Reshaping a minibinder for a YHS domain-containing protein

The target, a YHS domain-containing protein: MLALVLPLLGAAGTAGAASLVTTIVTDPLTGIAIGGYDPVSYFTERTPQMGRGDFEYVWAGVPWHFASAANLEVFRRSPEIYAPQYGGHGAMGVARGYLSQGNPRIYTVFKQRLYFFYSPANREAFLLAPDQAALDGEAHWQSLSAQLSAR

The starting binder, 69 residues long: MPPRRSRRRRGSRAETEAIYGLLSSIIADPSLSDDTVIPLFFALSQLLPPEDLEYLDEMIIERLRRRSA

Predicted structure:
Amino acid sequence: MLALVLPLLGAAGTAGAASLVTTIVTDPLTGIAIGGYDPVSYFTERTPQMGRGDFEYVWAGVPWHFASAANLEVFRRSPEIYAPQYGGHGAMGVARGYLSQGNPRIYTVFKQRLYFFYSPANREAFLLAPDQAALDGEAHWQSLSAQLSAR
Amino acid sequence: MPPRRSRRRRGSRAETEAIYGLLSSIIADPSLSDDTVIPLFFALSQLLPPEDLEYLDEMIIERLRRRSA
């Protein structure tokens, strides 16, 4: 009895959506994924582009914004390719087994995957051995993401 | 339920301080090669709480900048 109540109480009336939202880092004021930056633009432009409200797609329980309809369509077809690793949490923290908020302005694309970082020092540390950091992140993310979803 | 008992609280504060001291010393030791220091940094930093790691990241980056000049 208590266990059944906890899952319902741990999530609002939209429990499934709220649980999914906690996996993706969002702007606390707007709820938009990754501060409103266009996740595809990290791969196509020299600098990431701010998305527009005119081009919005709900994925993983949160709204994502895009700089163009073309980028929205690219993301819609393969969102896991373009979304930042670890839901946009700081990649060096995840590699170390803890969660931190990734900053969408502090990033790298490594082996065709987008990574965000909490700080410039975290990004530089990651880049000292990015293959190893990515392996460590993959090993920890399974458990960390399960903890987020259980909330 | 593998929650928090394993990583942060398991190591006592004395153990955490000892690991931090060891890693700081390794980063600061000019006689160690970067090929030795970098893997040790990655391995040992996993044993430290997040609040200790930002400064250690700055330290290793500074070490590498000084040695590349």
């Amino acid at each position: 009895m208590l266990a059944l109540v906890l899952p319902l109480l741990g999530a609002a009336g939209t429990a499934g959506a709220a649980s999914l939202v906690t996996t993706i880092v969002t702007d606390p004021l707007t709820g938009i994924a990754i501060g409103g930056y266009d996740p595809v633009s990290y791969f196509t432009e020299r600098t990431p582009q701010m998305g527009r409200g005119d081009f919005e797609y709900v994925w993983a329980g949160v709204p994502w914004h895009f700089a163009s309809a073309a980028n929205l369509e690219v993301f819609r077809r393969s969102p896991e390719i373009y979304a930042p690793q670890y839901g946009g949490h700081g990649a060096m923290g995840v590699a170390r087994g803890y969660l931190s908020q990734g900053n969408p302005r502090i990033y790298t694309v490594f082996k065709q995957r987008l990574y965000f970082f909490y700080s410039p020092a975290n990004r530089e540390a990651f880049l000292l051995a990015p293959d190893q950091a990515a392996l460590d992140g993959e090993a920890h993310w399974q458990s960390l993401s399960a903890q987020l979803s259980a909330r | 339920m593998p929650p928090r008992r394993s990583r942060r609280r398991r190591g006592s504060r004395a153990e955490t301080e000892a690991i931090y001291g060891l890693l700081s010393s390794i980063i600061a030791d000019p006689s160690l090669s970067d090929d030795t220091v970098i893997p040790l940094f990655f391995a040992l930093s996993q044993l430290l709480p997040p609040e200790d790691l930002e400064y250690l990241d700055e330290m290793i980056i500074e070490r590498l900048r000084r040695r590349s000049a």

The site on the target combines nonpolar helix residues (M92, A121, A125, L128, A129) with polar R96, N122 and D136 and the loop residues Y98, Y118 and S119. The binder meets it with helices 2 and 3. All structures and outcomes here are predictions, with no binding experiment behind them. Replacements are always in the binder, and each variant is compared with its parent, the best design up to that point.

Q: What do R5A, R8Q and S45T do together?

A: They are predicted to stabilize the complex, and this variant becomes the parent. Loop positions 5 and 8 make no lasting target contact, and T45 only grazes target R96, as serine did. Binder Q46 moves its hydrogen bond from target D136 to the A95 backbone. No single replacement can be credited.

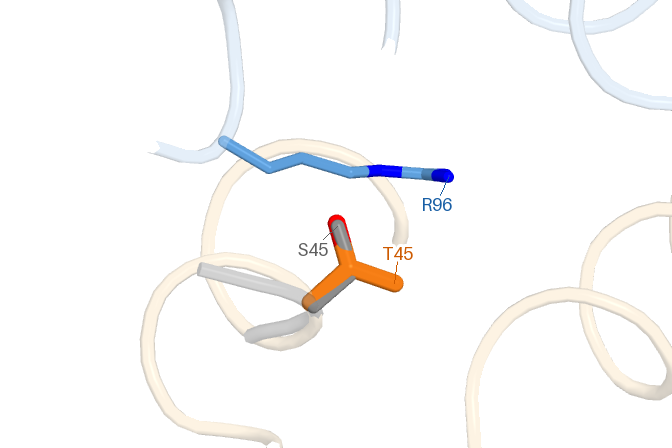
S45T beside target R96, with the old side chain gray, the new one orange and target residues blue. Here and below, any dashes link polar atoms that lie close in one sampled model; the discussion ignores those that don't recur across predictions.

Q: What about R7V?

A: It is predicted to be harmless but no help, so the parent stays. Neither arginine nor valine at this loop position engages the target steadily.

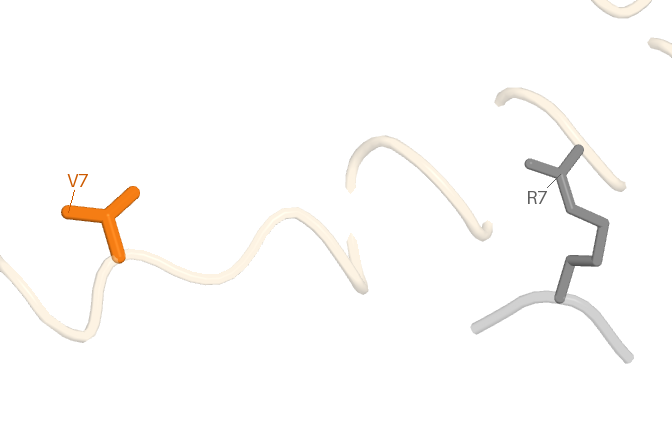
R7V, with the old binder overlaid on the new pose and no target residue near enough to draw.

Q: How do D57H, I60L and L64V fare?

A: They bring a large predicted loss. In the parent, D57 forms a salt bridge with target R96, hydrogen-bonds to N122 and rests against A121 and A125, while I60 and L64 cover target L128. The variant cannot be placed reliably. Losing the negative charge is a plausible cause, though the replacements are not separated.

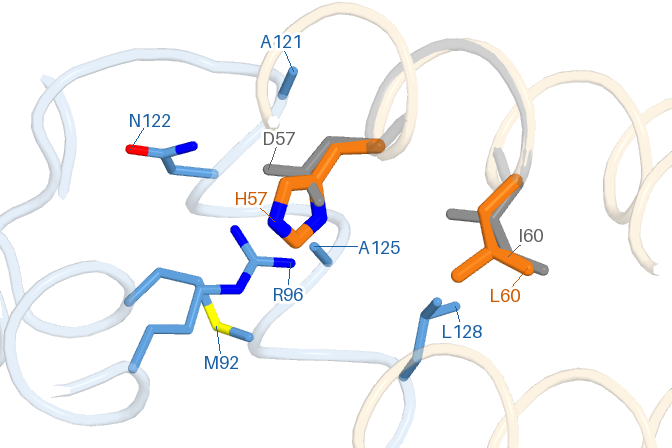
D57H and I60L overlaid on the parent's pose, near target R96, N122 and L128.

Q: What follows from F41Y, F42I and P50L?

A: The predicted effect is strongly negative, and the binding arrangement becomes uncertain. The original residues form nonpolar contacts: F41 with target A125, F42 with M92, A129 and A133, and P50 with Y98. An added hydroxyl or altered shapes may spoil that fit.

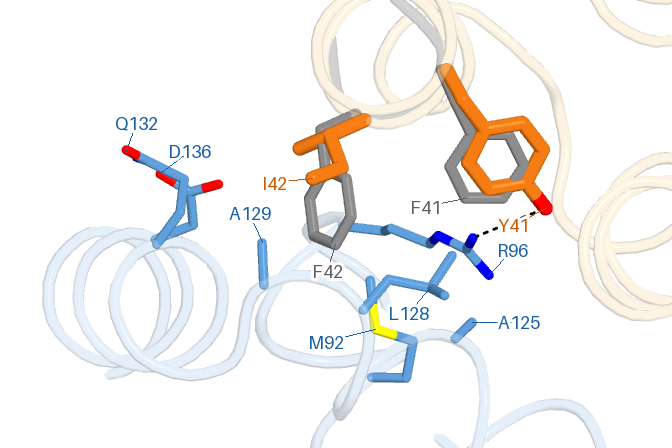
F42I and F41Y near target M92, A125 and A129.

Q: And E54K, I61V and L64E?

A: This variant badly underperforms in silico, with no dependable placement. Lysine reverses the charge of E54, which hydrogen-bonds to target S119 and N122. Valine shortens the side chain facing target E124, and glutamate puts a charge beside nonpolar L128. Any of these could contribute.

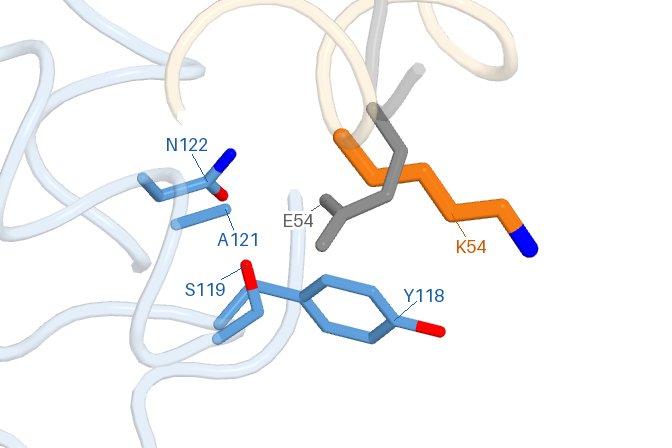
E54K overlaid on the parent's pose, near target S119 and N122.

Q: What happens with F41W, F42N and D57Y?

A: They are predicted to destabilize the complex severely, leaving its geometry unresolved. Tryptophan adds bulk by target A125, asparagine puts a polar group where F42 meets M92, and tyrosine cannot make D57's salt bridge to R96.

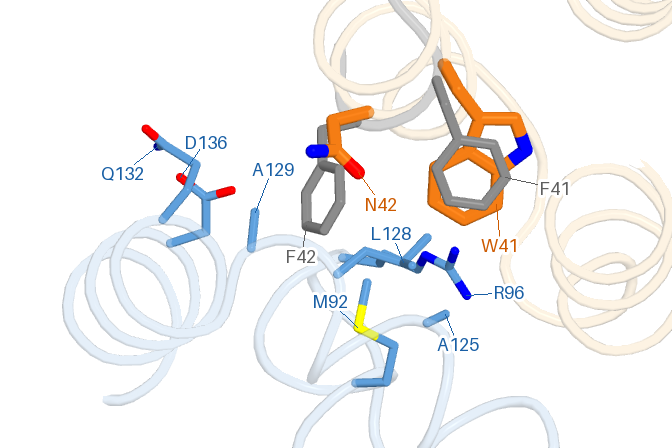
F42N and F41W overlaid on the parent's pose, near target M92, A125 and A129.

Q: What does D57S do alone?

A: It produces a large predicted loss, with no trustworthy docking. Serine is polar, but it probably lacks the charge and reach to hold both target R96 and N122 as aspartate does.

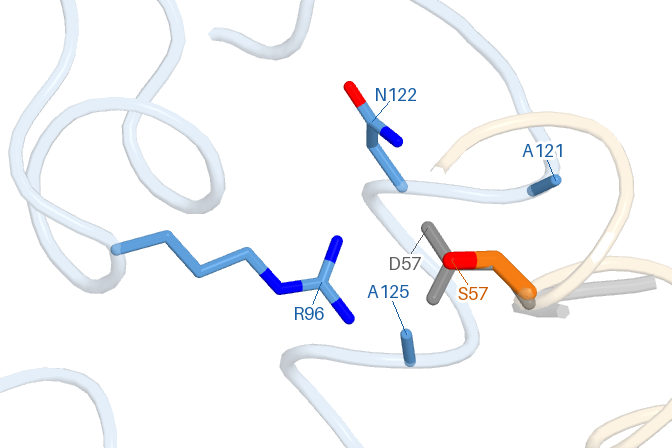
D57S overlaid on the parent's pose, near target R96 and N122.

Q: How does E54D compare with the parent?

A: It is predicted to be harmful. The hydrogen bonds to target S119 and N122 give way to glancing contacts, although binder Q46 regains its bond to D136. Aspartate keeps the charge but is one carbon shorter, suggesting that reach matters.

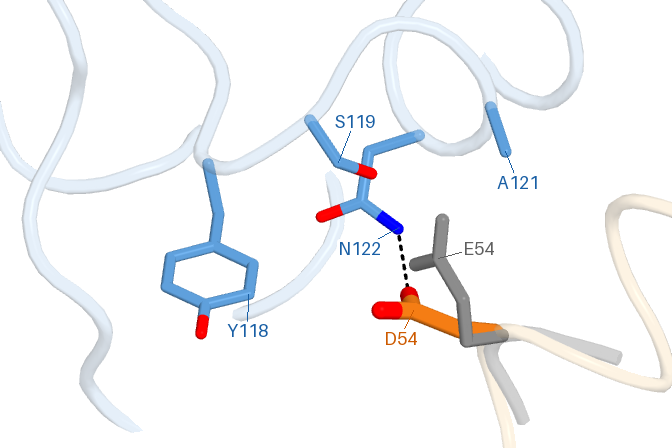
E54D near target Y118, S119, A121 and N122.

Q: And D57E?

A: The predicted effect is sharply negative, and no reliable arrangement emerges. Charge alone appears insufficient: the extra carbon probably misplaces the carboxylate between target R96 and N122.

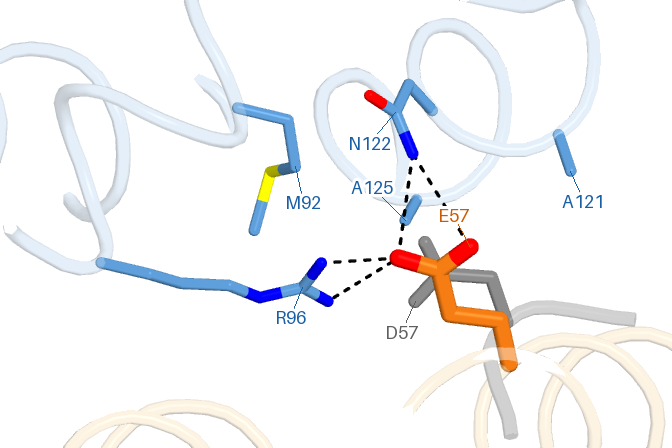
D57E near target R96, A121, N122 and A125.

Q: What comes of T45V, E54V and E58D?

A: The trio underperforms in silico. V45 sits more fully against target R96, and D58, like E58, just brushes A121. V54 loses the bond to target S119 but lies against Y98 and Y118, with backbone hydrogen bonds to Y98 and N122. Binder F42 loses target M92 and A129, and Q46 loses A95, which may outweigh the new contacts.

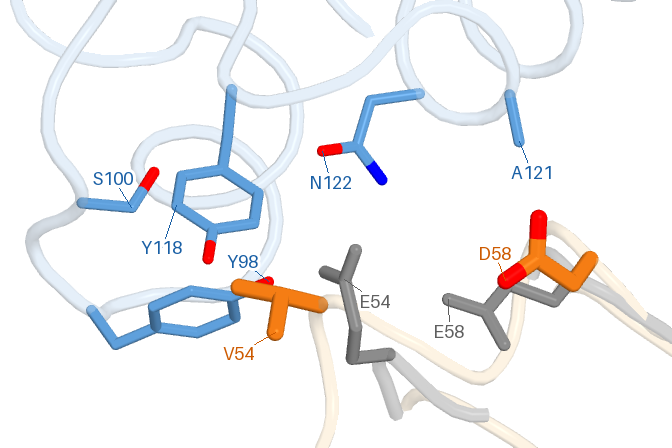
E54V and E58D near target Y98, Y118, A121 and N122, with the old binder overlaid on the new pose.

Q: How do Q46R, E54D and D57P perform?

A: A large predicted loss follows, and the binder's position is unclear. Arginine replaces the glutamine bonded to target A95, and E54D is already unfavorable alone. Proline removes the salt bridge to target R96 and may also kink helix 3.

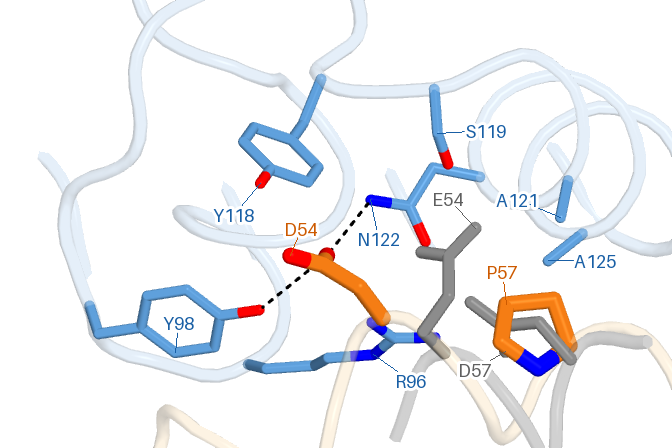
D57P and E54D near target R96, S119 and N122.

Q: What is the effect of F42L, L53Y and I60V?

A: The predicted effect is neutral, and the parent is kept. Y53 touches target R96 and Y98 as leucine did, while L42 only skims A129. Binder V60 and L64 draw back from target L128, but I38 and F41 now reach it, perhaps compensating.

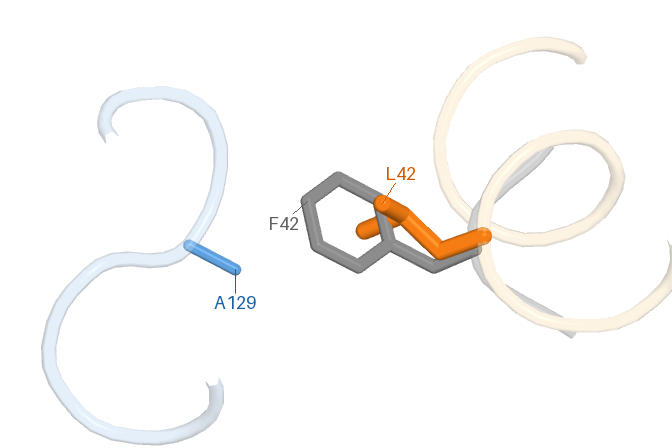
F42L beside target A129, with the old binder overlaid on the new pose.

Q: What does E54R do?

A: It is predicted to be very harmful, with no convincing fit to the target. Arginine is long, but it is positive and donates hydrogen bonds, so it probably cannot replace the acceptor facing target S119 and N122.

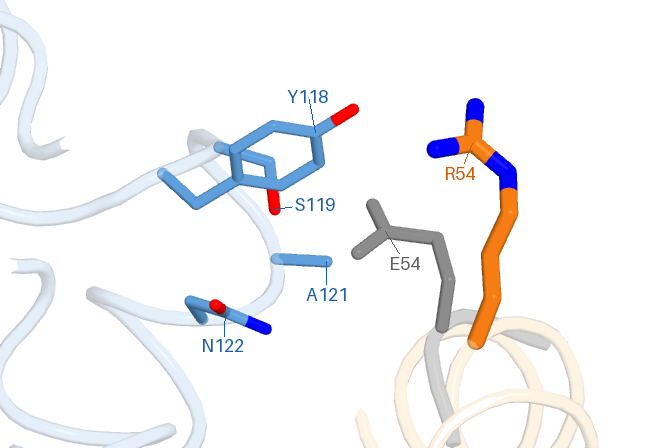
E54R near target Y118, S119, A121 and N122.

Q: And E54S?

A: This is a large predicted loss, again without a dependable arrangement. Serine's short, neutral side chain seems unable to supply glutamate's bonds to target S119 and N122.

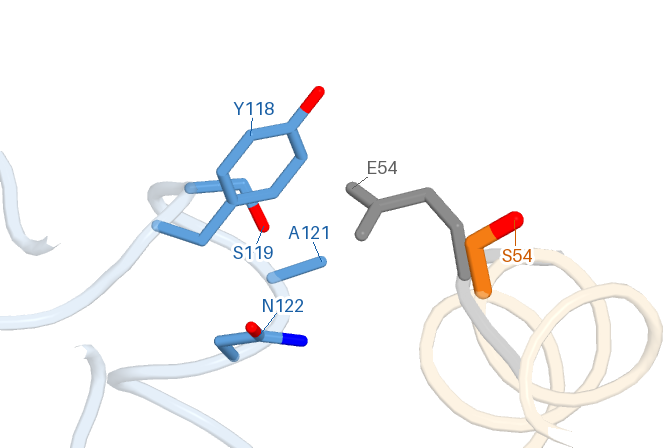
E54S near target Y118, S119, A121 and N122.

Q: What about Q46L, P50I and E54S?

A: Together they are predicted to destabilize the complex greatly, and placement is uncertain. Leucine's side chain cannot hydrogen-bond to target A95, and isoleucine replaces the proline against Y98. Since E54S is so costly alone, little can be inferred about the other replacements.

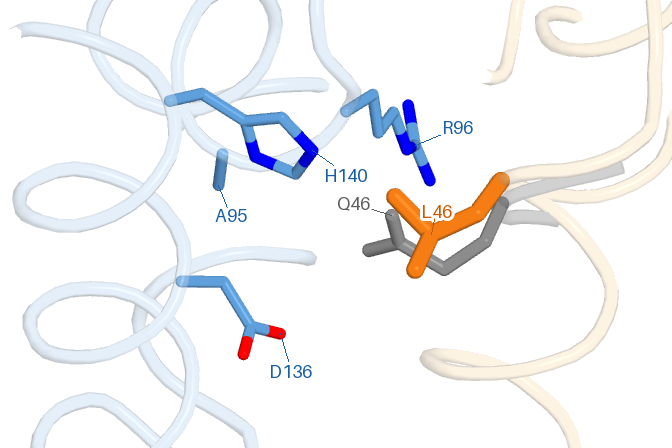
Q46L near target A95, R96 and D136.

Q: What does L53A do?

A: It brings a large predicted gain and becomes the parent. Leucine touches target R96 and Y98, whereas alanine keeps only R96. Binder T45 now hydrogen-bonds to R96, and both T45 and Q46 settle against it, although the bonds from Q46 to target A95 and from E54 to S119 disappear. Removing bulk seems to let helix 2 close around the arginine.

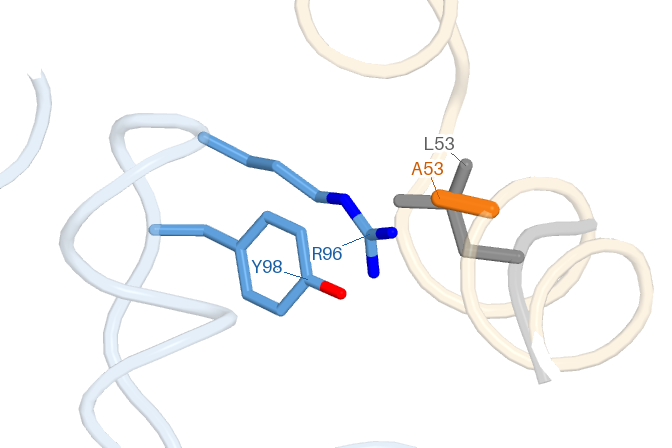
L53A beside target R96 and Y98.

Q: How do R7V, I61V and L64H fare?

A: The combination outperforms the parent in silico and takes its place. V7 stays clear of the target, V61 still meets target A121 and E124, and H64 lies against L128 as leucine did. These unchanged contacts do not explain the gain.

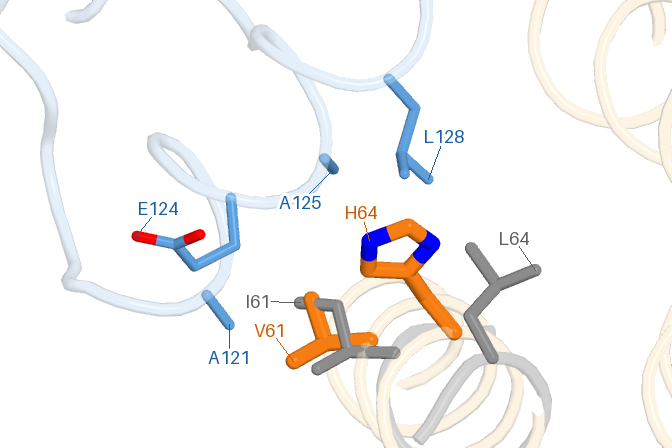
I61V and L64H near target A121, E124 and L128.

Q: What happens with F42V, P50V and E54L?

A: The predicted effect is strongly negative, and the binder shifts. F42 spans target M92, A129, Q132 and A133, but valine only grazes A129 and Q132. V50 keeps target Y98, while L54 trades hydrogen bonds to Y98 and N122 for contact with Y118. Binder D57 also loses target A125. Both lost coverage and lost polar bonds probably contribute.

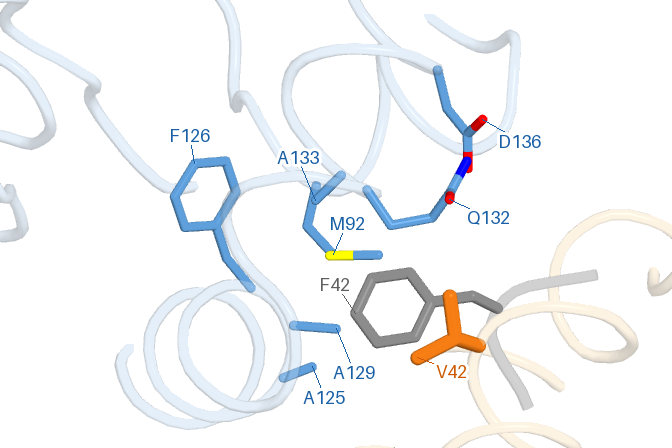
F42V near target M92, A129, Q132 and A133.

Q: And R4L, A5I and A53H?

A: They give a predicted loss, so the parent stays. Neither L4 nor I5 holds a target contact. H53 keeps target R96 and adds a hydrogen bond to Y98, and binder E54 regains S119. However, the binder shifts, T45 loses target R96 and F42 loses Q132. Renewed bulk at 53 is a likely cause, though it is not isolated.

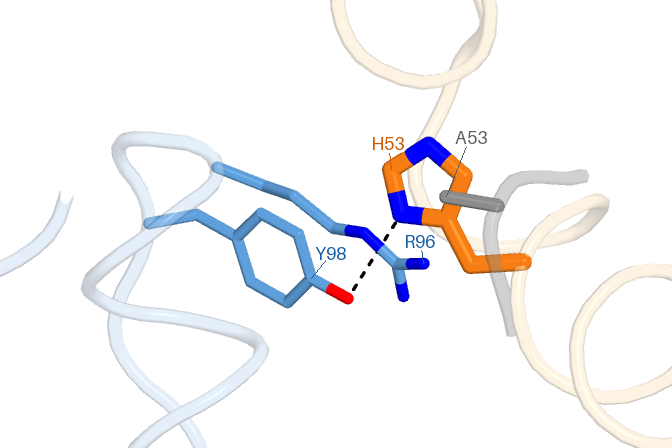
A53H beside target R96 and Y98.

The best design overall carries R5A, R7V, R8Q, S45T, L53A, I61V and L64H. It far outperforms the start in silico, and its interface is modelled with confidence.

Its sequence: MPPRASVQRRGSRAETEAIYGLLSSIIADPSLSDDTVIPLFFALTQLLPPEDAEYLDEMIVERHRRRSA

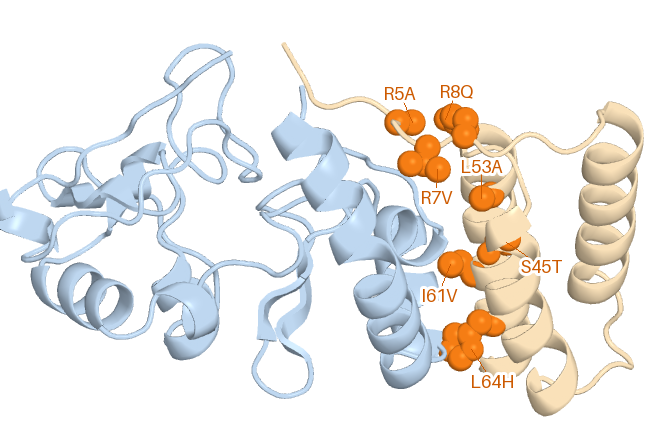
The final complex, with the target pale blue, the binder pale orange and side chains that differ from the start as orange spheres.

The predictions favor a binder built around target R96 and N122. Binder position 57 wants aspartate, which links them, since even glutamate is very costly. Position 54 wants glutamate, reaching target N122 and the nearby loop. Position 53 does best with alanine, apparently leaving room for T45 and Q46 to meet target R96.

Around this polar center, the predictions favor keeping binder F42 across target M92, A129 and A133, F41 against A125, P50 against Y98, and I38 and I60 against L128, though none of these is tested alone. Valine at 61 and histidine at 64 suit the end of the interface. Avoid changing length or charge at 54 and 57, and be wary of bulk at 53, even when it adds a hydrogen bond.